The target was the sporulation initiation inhibitor Soj, a bacterial ATPase of the ParA family. Its binding site was mostly helical, a hydrophobic strip bordered by charged side chains.

Target sequence: MGKIIAIANQKGGVGKTTTAVNLSAALGLRGKKTLLVDADPQGNSSSGVGIDRRNRKETVYEVLIGDKTAQDIILKTEFENLDLLPSSMNLAGAEIELVDLEHRESRLKSALAPVREAYDYILIDCPPSLGMITTNALTAADTLLVPIQCEYYALEGLTQLMNTVRRIKRQYNGHLEIEGVLLTMYDGRLNLTQQVVEEVKKYFPRRVFGTVIPRGVRLSEAPSYGRPIQYFDRSSKGALCYNALAEELEAGAR

Starting minibinder: RKKKFFLLEEMNKAWEEFLEELQKIIKALFDDDGDMTDEEFDEMFKELDKAQKKFFKAFAKVF

The two are predicted to dock like this:
Amino acid sequence: MGKIIAIANQKGGVGKTTTAVNLSAALGLRGKKTLLVDADPQGNSSSGVGIDRRNRKETVYEVLIGDKTAQDIILKTEFENLDLLPSSMNLAGAEIELVDLEHRESRLKSALAPVREAYDYILIDCPPSLGMITTNALTAADTLLVPIQCEYYALEGLTQLMNTVRRIKRQYNGHLEIEGVLLTMYDGRLNLTQQVVEEVKKYFPRRVFGTVIPRGVRLSEAPSYGRPIQYFDRSSKGALCYNALAEELEAGAR
Amino acid sequence: RKKKFFLLEEMNKAWEEFLEELQKIIKALFDDDGDMTDEEFDEMFKELDKAQKKFFKAFAKVF
Repeated sequence: MGKIIAIANQKGGVGKTTTAVNLSAALGLRGKKTLLVDADPQGNSSSGVGIDRRNRKETVYEVLIGDKTAQDIILKTEFENLDLLPSSMNLAGAEIELVDLEHRESRLKSALAPVREAYDYILIDCPPSLGMITTNALTAADTLLVPIQCEYYALEGLTQLMNTVRRIKRQYNGHLEIEGVLLTMYDGRLNLTQQVVEEVKKYFPRRVFGTVIPRGVRLSEAPSYGRPIQYFDRSSKGALCYNALAEELEAGAR
Repeated sequence: RKKKFFLLEEMNKAWEEFLEELQKIIKALFDDDGDMTDEEFDEMFKELDKAQKKFFKAFAKVF
């Protein structure tokens, strides 16, 4: 049975796309059939797994509006056990177009249902917004993974996300659970970073992944090459950390 | 002139209050069996918003 994980935070630059790309690749390398769904109009996770957005004819946009099935559009990447449902800029229009469609909140859920058993994991890279696309992702998801930078301002976005989660749990997806908070861009040289990490772990035990993702040049470079970190620099600290995150995620599922 | 020590204490207290309010919401959403009414959630989010604003105001005085 495939587990659907939405990766969401309305705040940009928190490591959301980096996590979507590198966690999905890590799961694939562990032998898990993994689908990455790029639900961000910017298409950064599509590009991050080597799929050129200029040549994508049909994307998650066509799936949401009902023109195509997910099976019609899913692409195999060159990376082990990793498939992609790509994004394009047309997806920005879906925020408006979905408003008037039947079942507007659950269209992604319905579209993923036929392919769900083909995968062990489906990871949805949500846009940095709390609009209709994120609503669709959270309605489809079994769990929510929230990347948060190790900064005091990082929790600002979490407040708005939790209010959205409240509405979705009550109206569309009562089974939505939290997979965990992932602390990203850790820089141990900064005293304020350590304070944030310690306090967040203290107040949210069992809700914060033990794995912390460091700030790293190789993690920042890998997207330019269209390769997950494990395929760009497998011995880098970033690669080791995302591999450890995948292991931690699977242990919790058991 | 306010002492930086006093402003840091105010900021740290506000930070803890903010985390406490956020913890209550996460517990209500994921740890409880959904006994909260919409009105109760509305009040919890109002308290969280108040605590968040207090913290960022205090943070700005220090940094």

No affinity was measured here; the structures and outcomes are all computed predictions. Positions up to 63 belong to the binder, and those above 150 to Soj.

The binder's first helix laid W15, F18, L19, L22, I26, L29 and F30 along the strip, from target Y152 to I178. Its second helix brought D38 and D42 to the target's R166 and a row of phenylalanines to Y152 and Y153. Each step modified the current lead, initially this starting design.

With F30Y+D42N installed in step 1, the design was predicted to be a far inferior binder. F30 had rested against V165, E177 and I178, and D42 had formed a salt bridge with R166. The variant could not be placed reliably. A hydroxyl in a largely nonpolar pocket and the loss of a charge were both plausible causes.

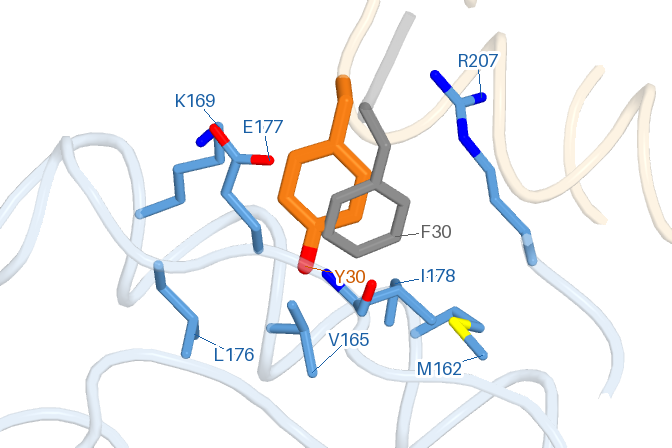
F30Y near target V165, E177 and I178, with the old side chain gray, the new one orange and target residues blue. Only one of the repeated predictions is pictured each time, with dashes for its possible hydrogen bonds; some don't hold up in repeat predictions, and the text doesn't count them.

In step 2, I26T+D31E+F56T+F59L was expected to leave the complex about as strong as before. T26 touched R207 instead of M162 and F204, E31 preserved the salt bridge to R207, and L59 still met Y152 and Y153. T56 only grazed Y153 and E156, suggesting that its ring had been dispensable. The substitutions were not kept.

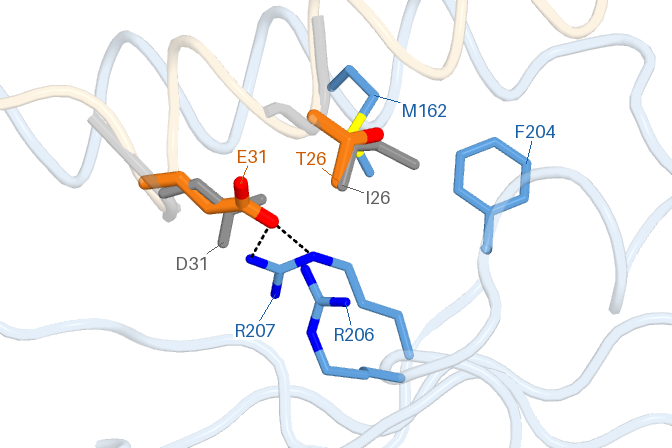
I26T and D31E beside target M162, F204 and R207.

The predicted affinity of step 3, E20D+D31E+F45L+F56Y, was severely compromised. Both acids retained their partners, and Y56 hydrogen-bonded to the backbone of Y153 and L155. L45, however, touched T159 and N163 without reaching M162 or R166, and the M36–R170 and D42–R166 links disappeared. Losing the ring at 45 may have outweighed the new bonds.

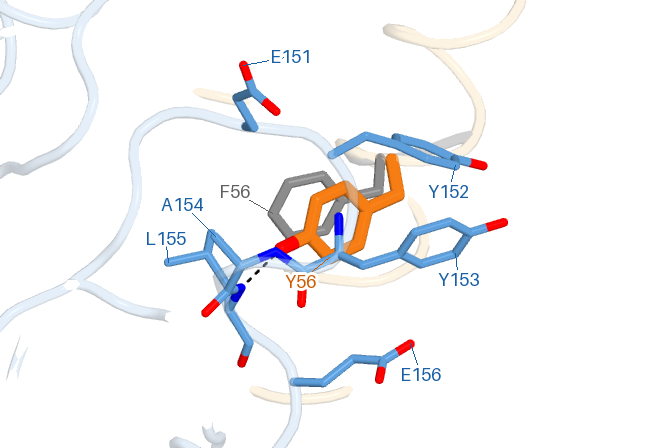
F56Y near target Y153 and L155, with the old binder laid onto the new pose.

The W15F+Q23T+D31Q+F55Y variant of step 4 lost modelled affinity. F15 let go of Y152, which Y55 only brushed. The shorter T23 gave up a hydrogen bond to the Y203 backbone, and neutral Q31 could not form the R207 salt bridge. Several small losses probably added up.

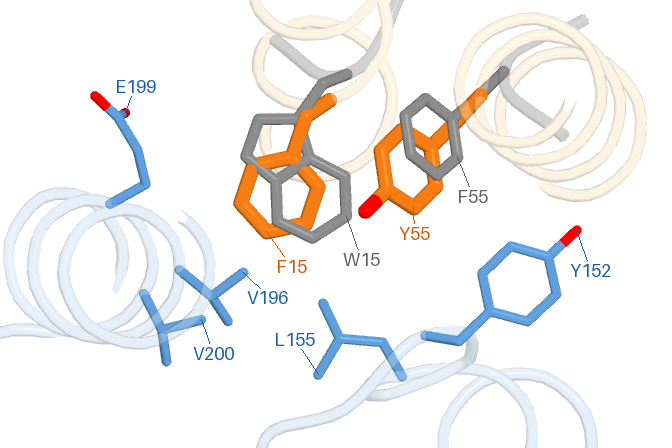
W15F and F55Y near target Y152, L155 and E199.

For E16F+L19Q+E20N+L48R, step 5, computed affinity was far lower than the current lead's, and no dependable binding mode emerged. E16F removed a likely repulsion with E199, but L19 had lain against Y203 and F204, E20 against Y203, and L48 against T159. Longer polar side chains may have fitted poorly where the leucines had been.

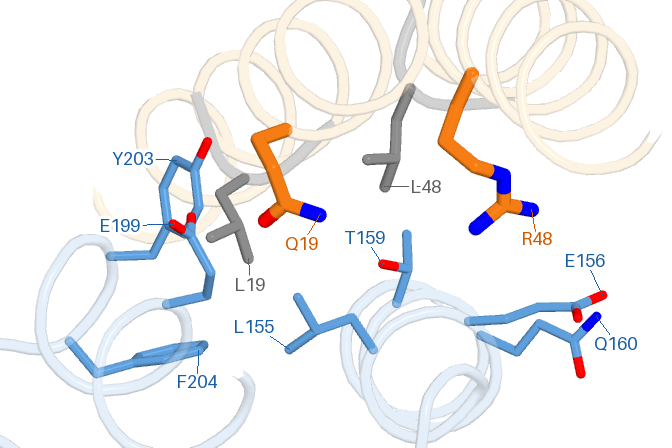
L19Q and L48R among target T159, E199, Y203 and F204.

As for W15I+F18W+F41D+F45Q in step 6, it was predicted to bind much more loosely, with no clear placement on Soj. It enlarged the residue facing L155 and removed rings that had covered Y152, M162 and R166. Stripping away so much aromatic surface was a likely cause.

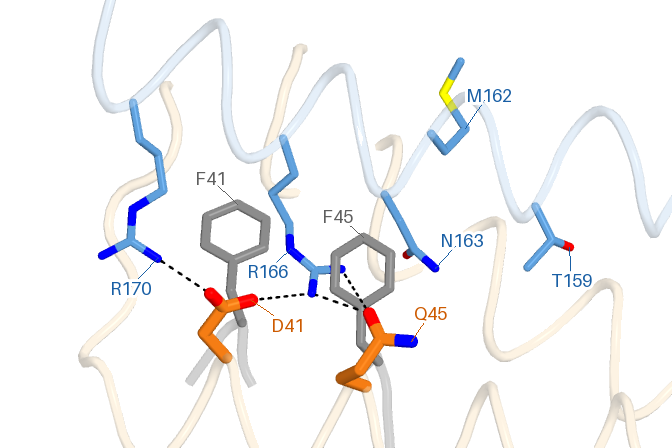
F45Q and F41D near target M162, N163 and R166.

With F18L+L22F+F30Y+F56W, step 7 gave a far poorer binder in the prediction. The original residues had touched L155, L158, I178 and Y153, respectively, but the new arrangement was too uncertain to interpret. F30Y, shared with step 1, was a suspect, though crowding by F22 or W56 was also possible.

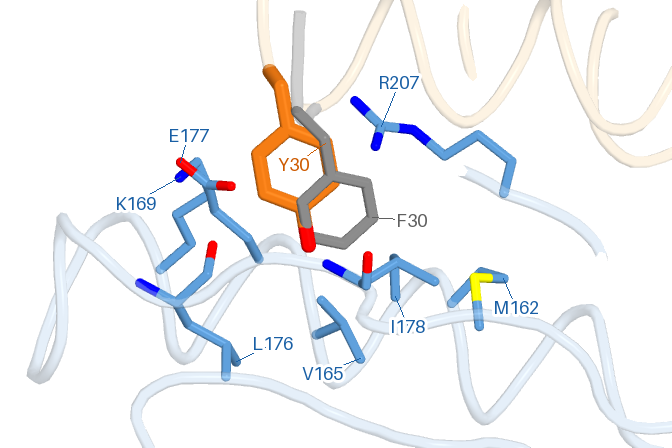
F30Y facing target V165, L176, E177 and I178.

W15Y+L19I+E20V+M36D, step 8, was expected to leave binding essentially unchanged. Y15 held Y152 and E199, I19 met L155, Y203 and F204, and V20 stayed on Y203. In the binder's loop, D36 lost the backbone hydrogen bond to R170. These positions seemed to allow some latitude, but the current lead stayed.

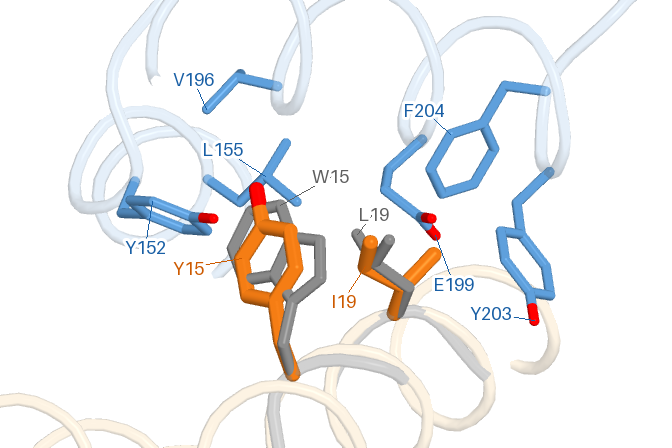
L19I and W15Y beside target Y152, L155 and Y203.

In step 9, I26V+F30W, computed affinity was heavily compromised. V26 kept F204 but lost M162, while W30 reached M162 and hydrogen-bonded to the L176 backbone. Farther away, L19 slipped from F204 and Q52 from E156. The bulky indole may have made its local gains by shifting the rest of the binder.

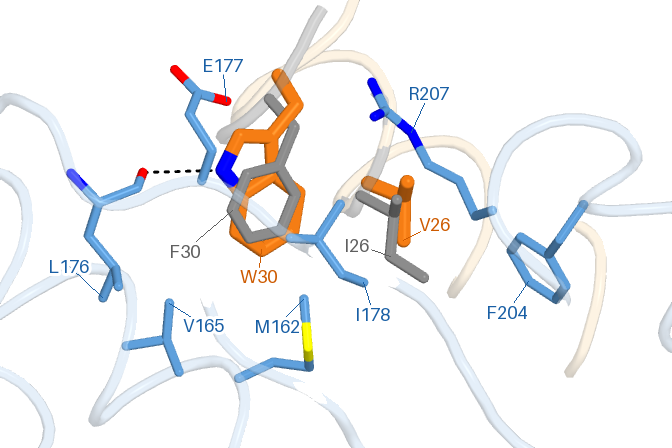
F30W and I26V near target M162, L176 and F204.

The Q23N+L29V variant in step 10 lost predicted affinity. One methylene shorter than glutamine, N23 touched F204 but no longer bonded to the Y203 backbone. V29 kept M162 and R166 and added V165, so the local loss lay at 23, although the D42–R166 salt bridge also vanished.

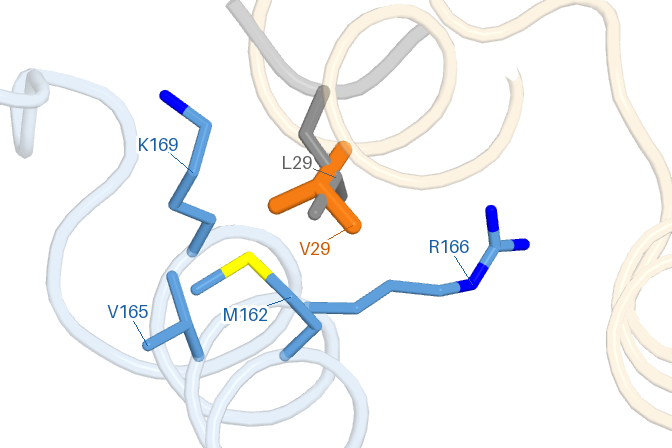
L29V against target M162, V165 and R166.

Compared with the current lead, I26W+F30Y in step 11 had far lower modelled affinity. No trustworthy pose was found. An indole in place of I26, which had sat against M162 and F204, may have been too large, and tyrosine at 30 again accompanied a steep fall.

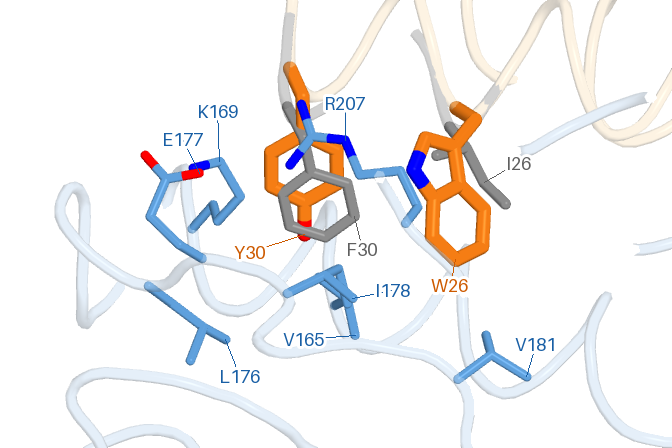
F30Y and I26W near target V165, I178 and R207.

As for W15F+F45Y, step 12, it was predicted to bind more tightly and became the current lead. F15 maintained the contacts with Y152, L155 and E199. Y45 left M162 and R166 for T159, hydrogen-bonding to its backbone while still touching N163, and binder I25 picked up M162. A ring carrying a hydrogen-bond donor plausibly suited this more polar patch, though neither substitution was tested alone. The gain came despite losing the D42–R166 salt bridge.

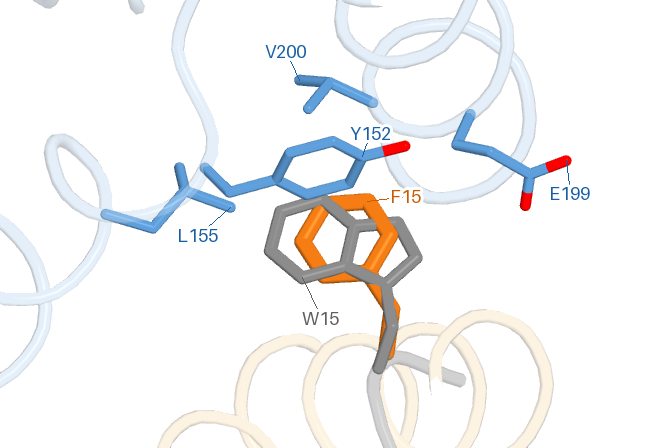
W15F beside target Y152, L155 and E199.

With L19S+I26V+L29V+F59Y added in step 13, the design was a superior binder by prediction, and all four were carried forward. S19 traded leucine's nonpolar contacts for hydrogen bonds to E199 and Y203, and binder E16 no longer sat close to the like-charged E199. V26 exchanged R207 for M162 and Y203, V29 added V165, and Y59 stayed on Y152 and Y153. The serine's bonds offered an attractive but unproven explanation. Both valines had appeared in poorer variants, a reminder that a combination's result need not describe each member.

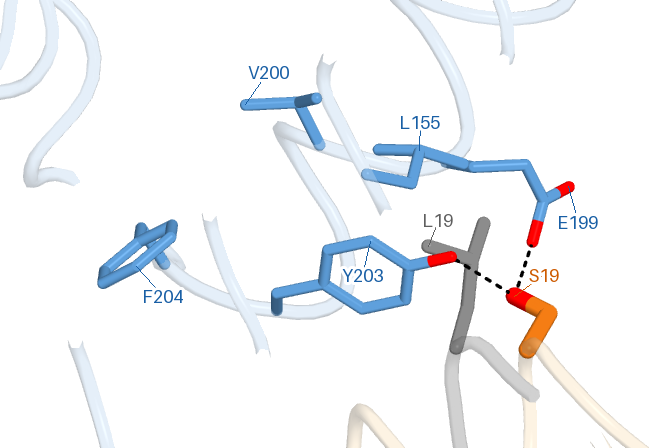
L19S near target E199, Y203 and F204.

M36V+K46A, step 14, was expected to make little difference to the complex and was not retained. Residue 36 bonded to R166 through its backbone, which valine also supplied, and neither lysine nor alanine at 46 steadily touched Soj.

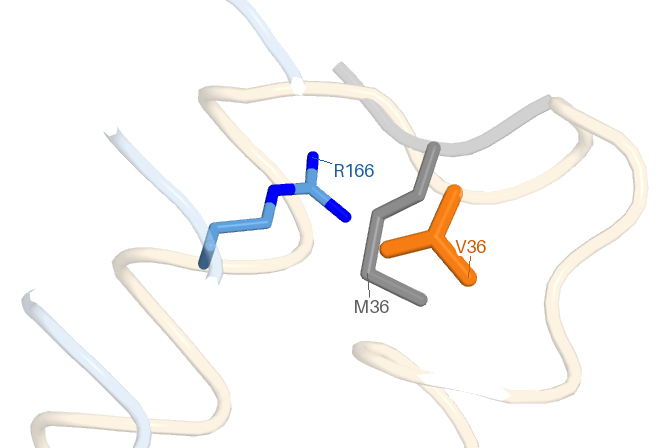
M36V beside target R166.

Predicted affinity for V29S+Q52S, step 15, was badly compromised. S29 bonded to the M162 backbone but surrendered valine's packing against M162, V165 and R166. S52 lost glutamine's hydrogen bond to T159 and scarcely reached E156. Y45 also lost its bond to T159, and F30 parted from E177 and F204, suggesting that the larger residues had helped seat both helices.

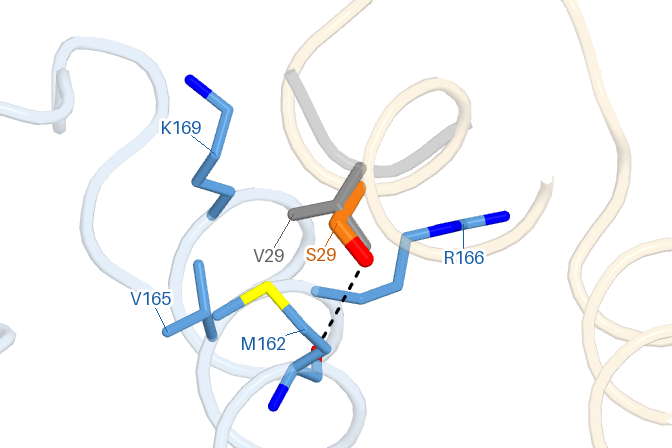
V29S near target M162, V165 and R166.

The F15I+S19R+Y45Q+Y59M variant of step 16 lost a great deal of computed affinity, and its position on Soj was unresolved. It removed two rings from Y152 and another from T159, and put a long arginine where serine had bonded to E199 and Y203. Any of these could have contributed.

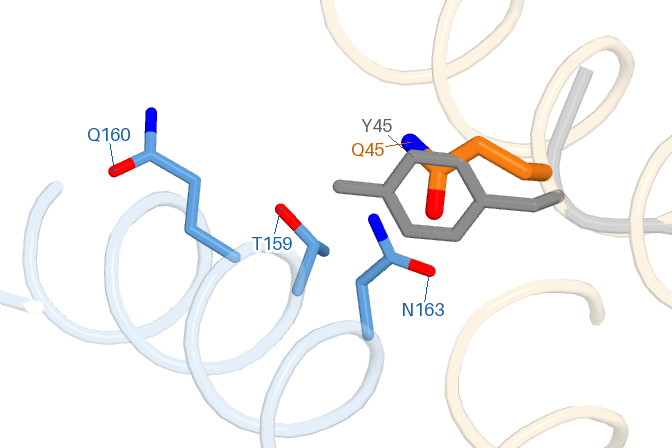
Y45Q near target T159, Q160 and N163, with the variant laid onto the earlier design's pose.

For D31E+D38I in step 17, modelled affinity seemed about the same as that of the current lead, which was retained. Residue 31 now had no steady partner as either acid. I38 abandoned the salt bridges to R166 and R170, which perhaps contributed little because water competes well for exposed charges.

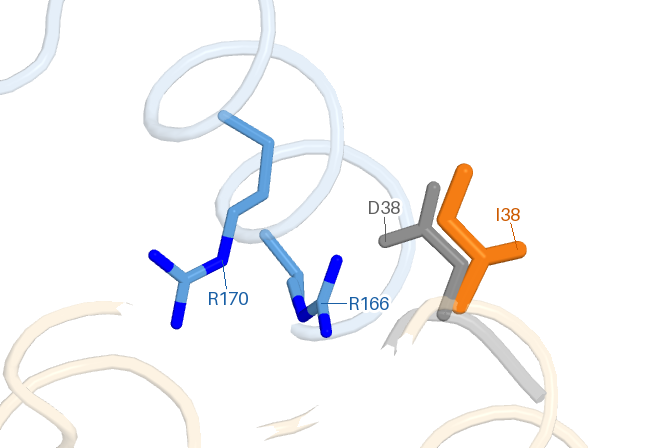
D38I beside target R166 and R170.

The best design overall came from step 13. It carried W15F+L19S+I26V+L29V+F45Y+F59Y and was predicted to bind better than the start, with a confidently modelled interface.

Final sequence: RKKKFFLLEEMNKAFEEFSEELQKIVKAVFDDDGDMTDEEFDEMYKELDKAQKKFFKAYAKVF

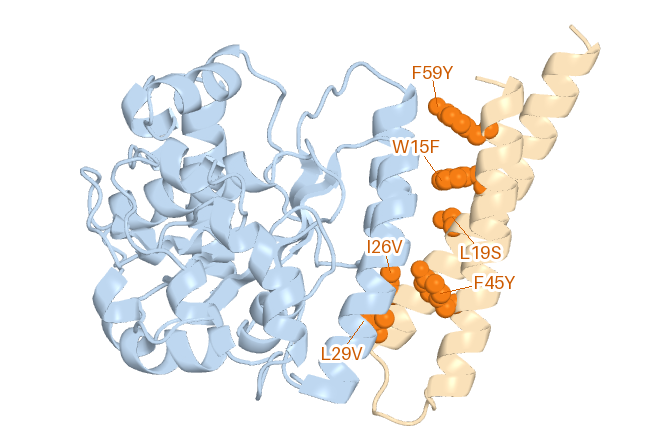
The final complex, with Soj pale blue, the binder pale orange and side chains that differ from the start as orange spheres.

Taken together, the predictions favored a closely fitted hydrophobic face with a few well-placed hydrogen bonds, although every substitution was judged in company. On the binder's first helix, that meant an aromatic residue at 15 near Y152, a serine at 19 bonding to E199 and Y203, and glutamine at 23 against Y203. Compact nonpolar residues at 26 and 29 covered M162, and phenylalanine at 30 occupied the pocket by V165 and I178. On the second helix, they favored tyrosine at 45 and glutamine at 52, both bonding to T159.

Binder positions 36, 38 and 46 appeared tolerant, and the rings at 56 and 59 replaceable. The predictions argued against tyrosine or tryptophan at 30, removing the ring at 15 or 45, long polar residues at 19, serine at 29, and shortening either glutamine. New hydrogen bonds seemed to help only when the surrounding fit was preserved.